Student: The target is a PIN domain-containing protein from Cyanophyceae.

Target sequence: MYILDTDHVSLLLEDQPRVKAKTAERARDLAITIVTVQELFNGWIGRLNDPAEANRQVILYTKLSTVVRYVKKTVVLDFDEFADRQFRQMLTTYPQLRKNRLQKDMRIASIALALDATVVTRNYRDFSQVPNLRFEDWSVEDNF

Starting nanobody, numbered sequentially: EVQLVESGGGLVQAGGSLRLSCVASGITLGNGPVAWYRQPPGNERDWVATIYGDETFYADSVKGRFTVSRDNAKNTLYLQMNSLEPEDTATYYCWDNRNSIWGQGTLVTVSS

Folding the sequences together gives this model.
């Protein structure tokens, strides 16, 4: 199972060729998390509420609609009791992962560990810190 | 057979240096994510450093003292450890993310 992080979902919805090809290749084993759904909506809602973007409302609502259509046809993994136990155990064992800026990525990592899944991400700095977590970057060329 | 074999561990005085090697066989490390972890006595494995493509990342505790590098011609990951402290005492493991395999580890002991 492959879990796309928020940046990879954004690349997919912008038709980035490599991400598009990889998602098509692995379409039956692909998911996103409820944490990514939260981040995508927060991003577009924040821009819709920004007075500096008042003249771009049609474009912004179109982007939000695209996210809604994608979420409706995609497997969305919950942050359930098992993921929460993984998350709490991970932060107890590795206190350096408690940093506020890491919290959403650590919830994604905890869901992935609970399901023995691979995280698809460009954020190597944060996900490298999680023991036994597999991750890939679908936005770059495969390593031979 | 796929394996990672670490070497270069040993006993060193505080302030000293060591260079660890991790040789891969049965796989090609390439430009994929490869990392060093360490397990201090009686503790869990802690992340040390990662190399992915040309980018390197370090734990705060080793930043500026340790350098991770890769020689693809030798299919080998390196960890240069400088200014060693007693708190660096651990078994050091390499991890190949793409194939999800650990090495067997090499012990580093830093005496005061």
């Amino acid at each position: 199972m492959y879990i796309l992080d928020t940046d990879h979902v954004s690349l997919l919805l912008e038709d980035q060729p490599r991400v598009k090809a990889k998602t098509a290749e692995r379409a039956r084993d692909l998911a996103i998390t409820i944490v990514t759904v939260q981040e995508l909506f927060n991003g577009w809602i924040g821009r819709l509420n920004d007075p500096a973007e008042a003249n771009r409302q049609v474009i912004l609502y179109t982007k939000l609609s695209t996210v809604v259509r994608y979420v409706k046809k995609t497997v969305v993994l919950d942050f359930d009791e098992f993921a929460d136990r993984q998350f709490r155990q991970m932060l107890t064992t590795y206190p350096q992962l408690r940093k506020n800026r890491l919290q959403k990525d650590m919830r994604i990592a905890s869901i992935a560990l609970a399901l023995d899944a691979t995280v698809v991400t460009r954020n190597y700095r944060d996900f490298s810190q999680v023991p036994n977590l597999r991750f890939e970057d679908w936005s770059v060329e495969d390593n031979f | 057979e796929v394996q990672l074999v670490e070497s270069g561990g040993g006993l060193v005085q505080a302030g000293g240096s060591l260079r660890l090697s991790c040789v891969a066989s049965g796989i090609t490390l390439g430009n994929g994510p490869v990392a060093w972890y360490r397990q201090p006595p009686g503790n869990e494995r802690d992340w040390v450093a990662t190399i992915y493509g040309d980018e390197t990342f370090y734990a705060d505790s080793v930043k500026g003292r340790f350098t991770v590098s890769r020689d693809n011609a030798k299919n080998t990951l390196y960890l240069q450890m400088n200014s060693l402290e007693p708190e660096d005492t651990a078994t050091y493991y390499c991890w190949d993310n793409r194939n999800s395999i650990w090495g067997q580890g090499t012990l580093v002991t830093v005496s005061s």

Tutor: All structures and binding effects here are computed, and would need experiments to confirm them.

Student: What do Y52M and S100Q do to the starting nanobody?

Tutor: Predicted affinity is about unchanged, so the start remains our template, the best design so far. In CDR2, Tyr52 packs against the target's Tyr124, Phe135 and Asp137 and hydrogen-bonds to the Asp137 backbone. Methionine keeps only Tyr124 but reaches Phe144. In CDR3, Gln100 rests against the target's Arg134 instead of hydrogen-bonding to it. The new packing may offset what is lost.

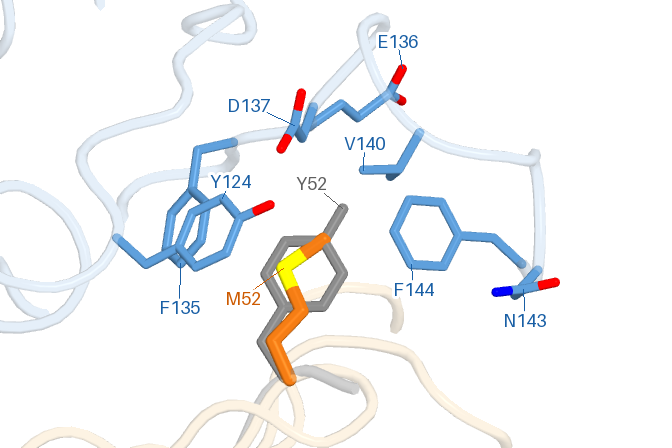
Y52M near the target's Tyr124, Phe135, Asp137 and Phe144, with the old side chain gray, the new one orange and target residues blue. The close-ups each come from a single predicted structure, whose polar contacts are dashed; the description keeps to bonds found in a majority of the models.

Student: What about F57Y with R98T?

Tutor: They are predicted to impair binding severely. In the template, CDR2's Phe57 lies against the target's Tyr124 and Arg125, and CDR3's Arg98 hydrogen-bonds to the target's Asn143 backbone. The variant has no reliable pose, so we cannot tell whether the added hydroxyl or the lost arginine is responsible.

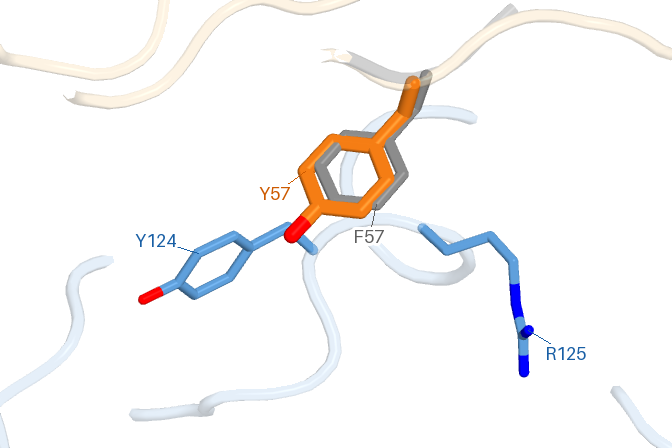
F57Y beside the target's Tyr124 and Arg125.

Student: And F57Y paired with Y52S?

Tutor: This design is predicted to bind far more weakly, with no dependable placement. Serine is probably too small to cover the target's Tyr124 and Phe135 as Tyr52 does, but F57Y is common to both losses and could also be the cause.

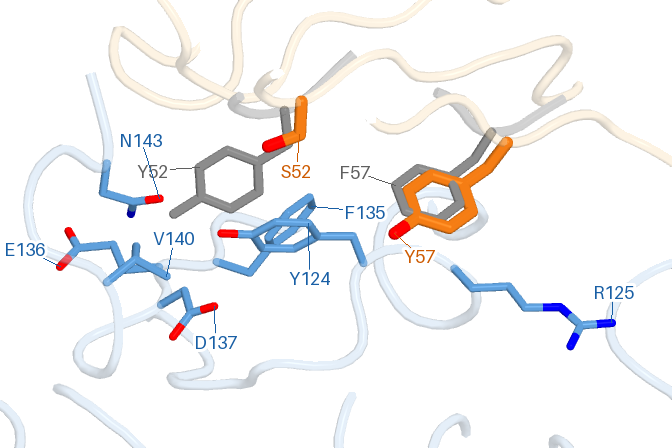
Y52S and F57Y near the target's Tyr124, Arg125, Phe135 and Asp137.

Student: How do P33V and T50D fare?

Tutor: They give a large predicted loss, and the pose is uncertain. Pro33 in CDR1 normally sits against the target's Phe135, while Thr50 in CDR2 touches and hydrogen-bonds to the target's Ser128. Valine loses proline's rigid ring, and aspartate may bury a charge; either could be costly.

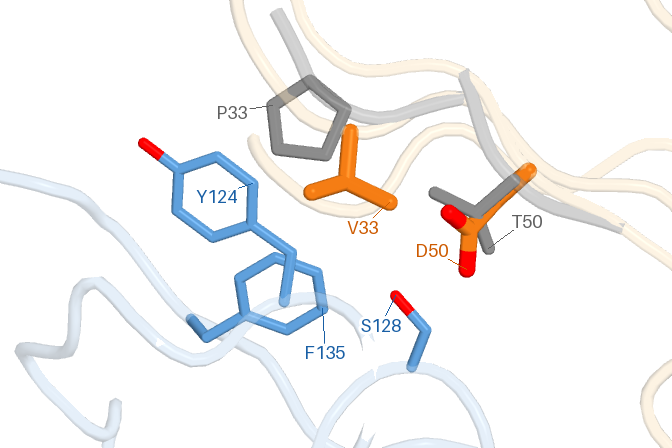
P33V and T50D laid onto the template's pose, near the target's Tyr124, Ser128 and Phe135.

Student: What happens with Y52T and N97Y?

Tutor: Predicted affinity is much lower, and no convincing complex emerges. Asn97 in CDR3 packs against the target's Arg134 and Phe135 and hydrogen-bonds to the Phe135 backbone. Tyrosine may be too bulky there, while Thr52 removes an aromatic ring from the same patch.

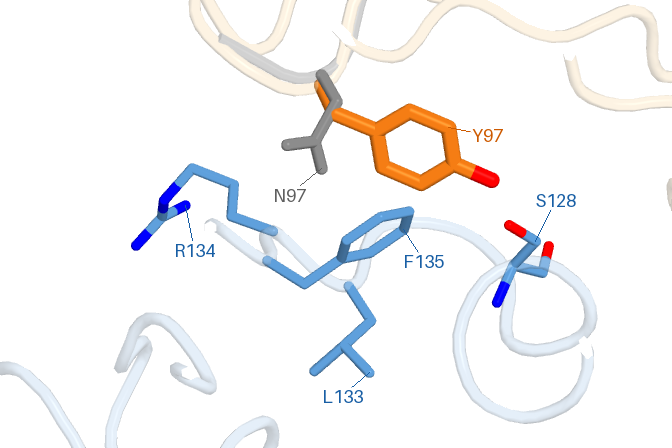
N97Y laid onto the template's pose, near the target's Leu133, Arg134 and Phe135.

Student: Suppose we combine Y52I and R98I?

Tutor: The pair is predicted to bind far worse, without a trustworthy pose. Neither isoleucine side chain can hydrogen-bond, so the links to the target's Asp137 and Asn143 backbones are plausible casualties.

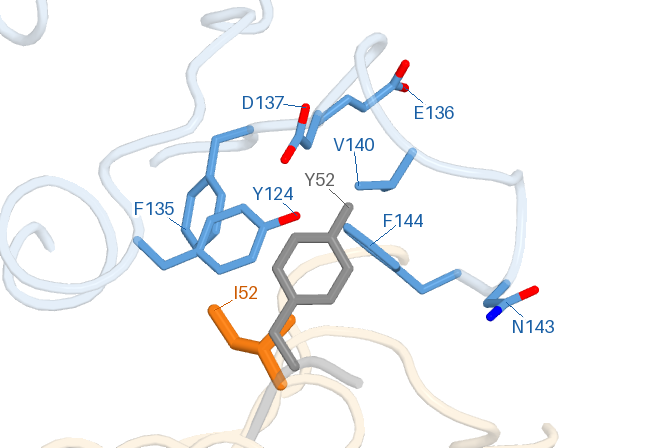
Y52I near the target's Tyr124, Phe135, Asp137 and Asn143.

Student: And Y52F with R98P?

Tutor: Here too the predicted loss is large and the placement unclear. Phenylalanine keeps the ring and drops only the hydroxyl, whereas proline removes arginine's reach and constrains CDR3. Since methionine is tolerated at 52 in the first design, I suspect Pro98, though nothing isolates it.

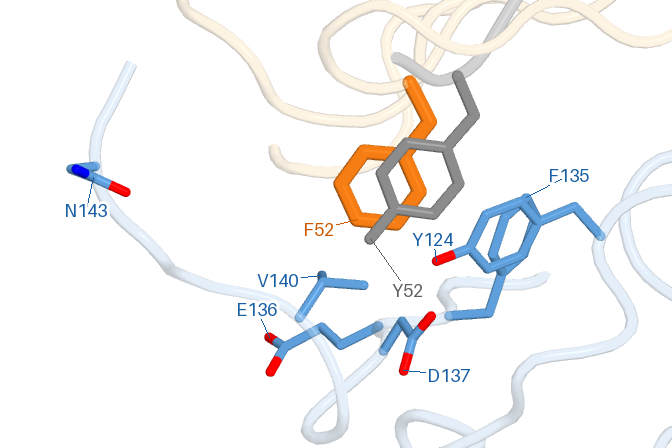
Y52F near the target's Tyr124, Phe135 and Asp137.

Student: What comes of F57T and S100N?

Tutor: They are predicted to improve binding, and this design becomes the template. Thr57 still contacts the target's Tyr124 and Arg125, while Asn100 swaps serine's hydrogen bond to the target's Arg134 for packing. The binder's Thr50 now reaches Tyr124, and its Glu55 gains a hydrogen bond to Tyr124 and a salt bridge with Arg125. A smaller residue at 57 may let CDR2 settle closer, but the mutations share the credit.

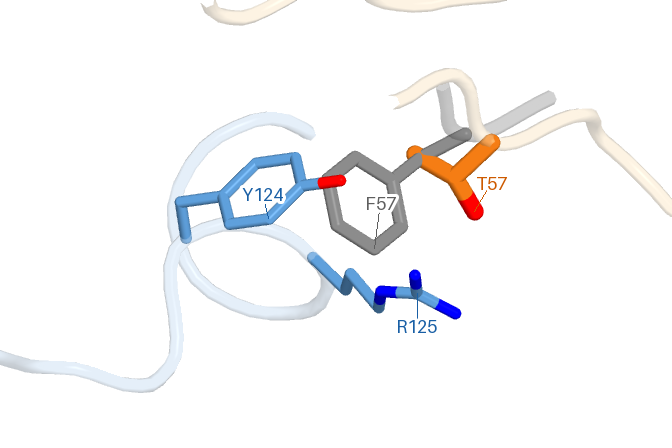
F57T beside the target's Tyr124 and Arg125.

Student: On that template, what do Y52F and N97D do?

Tutor: Predicted affinity falls sharply, and the pose cannot be trusted. Here Asn97 hydrogen-bonds to the backbone of the target's Leu133 and Phe135. Aspartate has a similar shape, but it is charged and cannot donate a hydrogen bond, which may make it a poor partner for backbone carbonyls. Y52F could contribute as well.

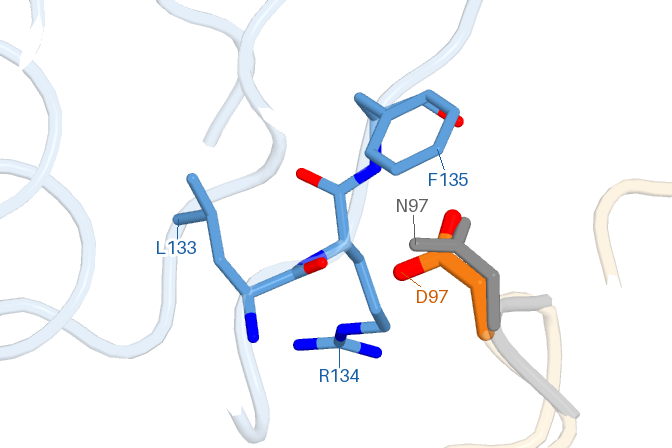
N97D laid onto the template's pose, near the target's Leu133, Arg134 and Phe135.

Student: What about N97I alone?

Tutor: It brings a predicted gain and becomes the template. Ile97 gives up the backbone hydrogen bonds and the Arg134 contact, packing instead against the target's Ser128 and Phe135. Nearby in CDR3, Trp95 picks up the target's Val130 and Pro131. A compact nonpolar side chain seems to repay the lost bonds through better packing.

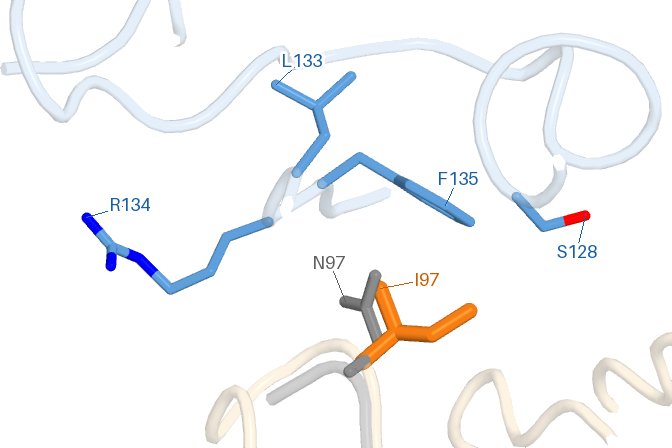
N97I among the target's Ser128, Leu133, Arg134 and Phe135.

Student: How does V34L with I97N compare?

Tutor: It is predicted to bind more weakly. Position 34 in CDR1 has no lasting target contact with either residue. Asn97 regains its backbone bonds, but the binder's Trp95 loses the target's Val130 and Pro131, and framework Tyr37 loses a hydrogen bond to the target's Gln129 backbone. Undoing N97I could account for the drop, despite new contacts from framework Arg45 and Trp47.

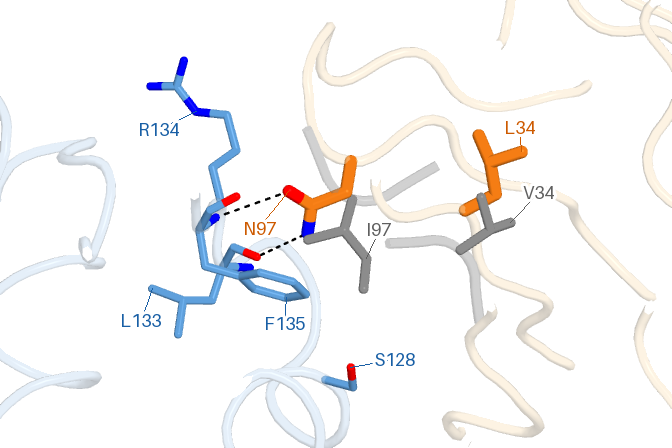
I97N and V34L, with the target's Ser128, Leu133, Arg134 and Phe135.

Student: And Y58W with I97N?

Tutor: This pair is predicted to impair binding, so the template keeps Ile97. In CDR2, Tyr58 has no steady target contact, and tryptophan only grazes the target's Arg125. Asn97's bonds return and Trp95 again loses Val130 and Pro131, so the larger ring apparently does not compensate.

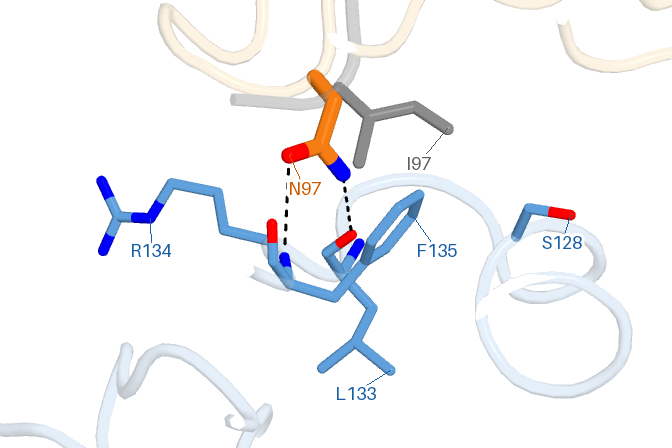
I97N near the target's Ser128, Leu133, Arg134 and Phe135.

Student: What about E55K with I97N?

Tutor: This design is predicted to bind far more tightly and becomes the template. Lys55 packs against the target's Tyr124, as glutamate does, and Asn97 recovers its backbone bonds. In the framework, Asp46 gains a hydrogen bond to the target's Gln96, and Trp47 gains packing with the target's Arg125 and Ser128. The binder's Thr50 and Trp95 lose packing with Ser128 and Val130, respectively.

Only E55K separates this sequence from the earlier F57T and S100N template, so the advance over that design belongs to lysine. Its own contact does not explain why, though it may shift how the binder sits around Arg125.

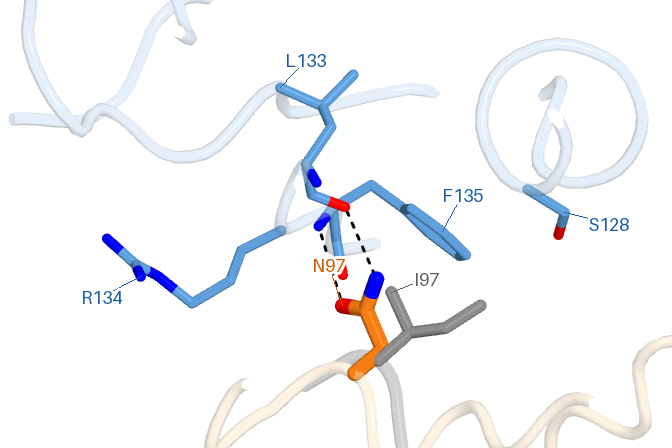
I97N with the target's Ser128, Leu133, Arg134 and Phe135.

Student: What does P33Y do?

Tutor: It is predicted to bind much worse, with no credible pose. Pro33 fits against the target's Phe135, and tyrosine may crowd that spot or alter CDR1's shape. With P33V also part of a large loss, proline itself appears to matter.

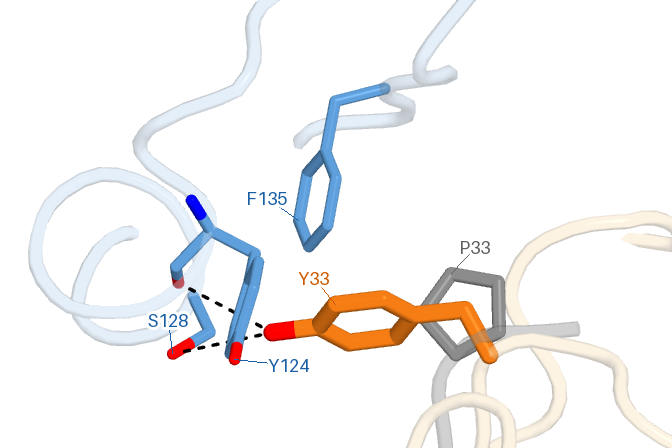
P33Y near the target's Tyr124, Ser128 and Phe135.

Student: And T57M with W95M?

Tutor: The result is a large predicted loss, with the binding position unresolved. In the template, Thr57 hydrogen-bonds to the target's Arg125, and Trp95 covers the target's Pro131, Asn132 and Leu133. Methionine offers neither a hydroxyl nor a broad ring, so either mutation could be responsible.

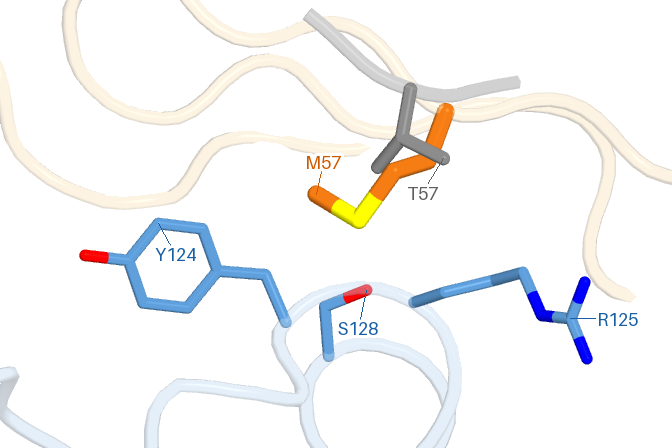
T57M near the target's Tyr124, Arg125 and Ser128.

Student: Which design is best overall?

Tutor: The one carrying E55K, F57T and S100N, with Asn97 restored. Its modelled interface is confident, and its predicted affinity is far higher than the start's.

Final sequence: EVQLVESGGGLVQAGGSLRLSCVASGITLGNGPVAWYRQPPGNERDWVATIYGDKTTYADSVKGRFTVSRDNAKNTLYLQMNSLEPEDTATYYCWDNRNNIWGQGTLVTVSS

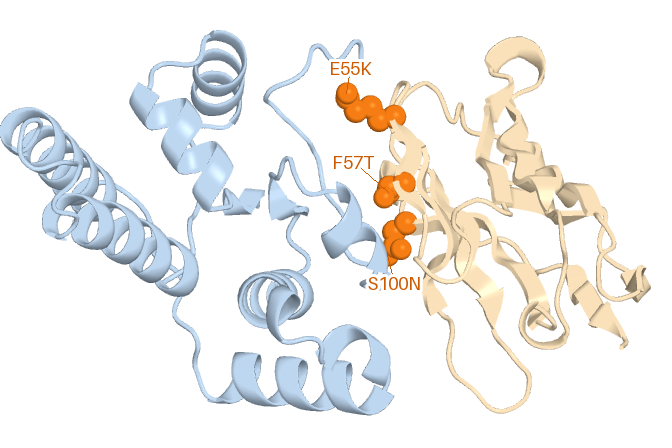
The final complex, with the target pale blue, the binder pale orange and side chains that differ from the start as orange spheres.

Student: So what does this target want from a binder?

Tutor: The predictions favor covering the target from Tyr124 to Asp137. Around its Tyr124 and Arg125, they favor lysine at binder position 55 and small, polar threonines at 50 and 57, with Asp60 forming a salt bridge to Arg125. Around its Phe135, they favor Pro33, Tyr52 and a compact, uncharged residue at 97. Isoleucine helps there alongside Glu55, but is untested with Lys55, where asparagine bonds to the target backbone.

The aromatic Tyr37, Trp47, Trp95 and Trp102 cover the target's Ser128 to Leu133, although only Trp95 is varied here. Arg98 and Asn100 add packing against the target's Phe144 and Asn132.

The clearest thing to avoid is tyrosine at 33. With less certainty, because the mutations come in pairs, the predictions also disfavor aspartate at 50 or 97, tyrosine at 57 or 97, small residues at 52, and replacing Trp95 or Arg98.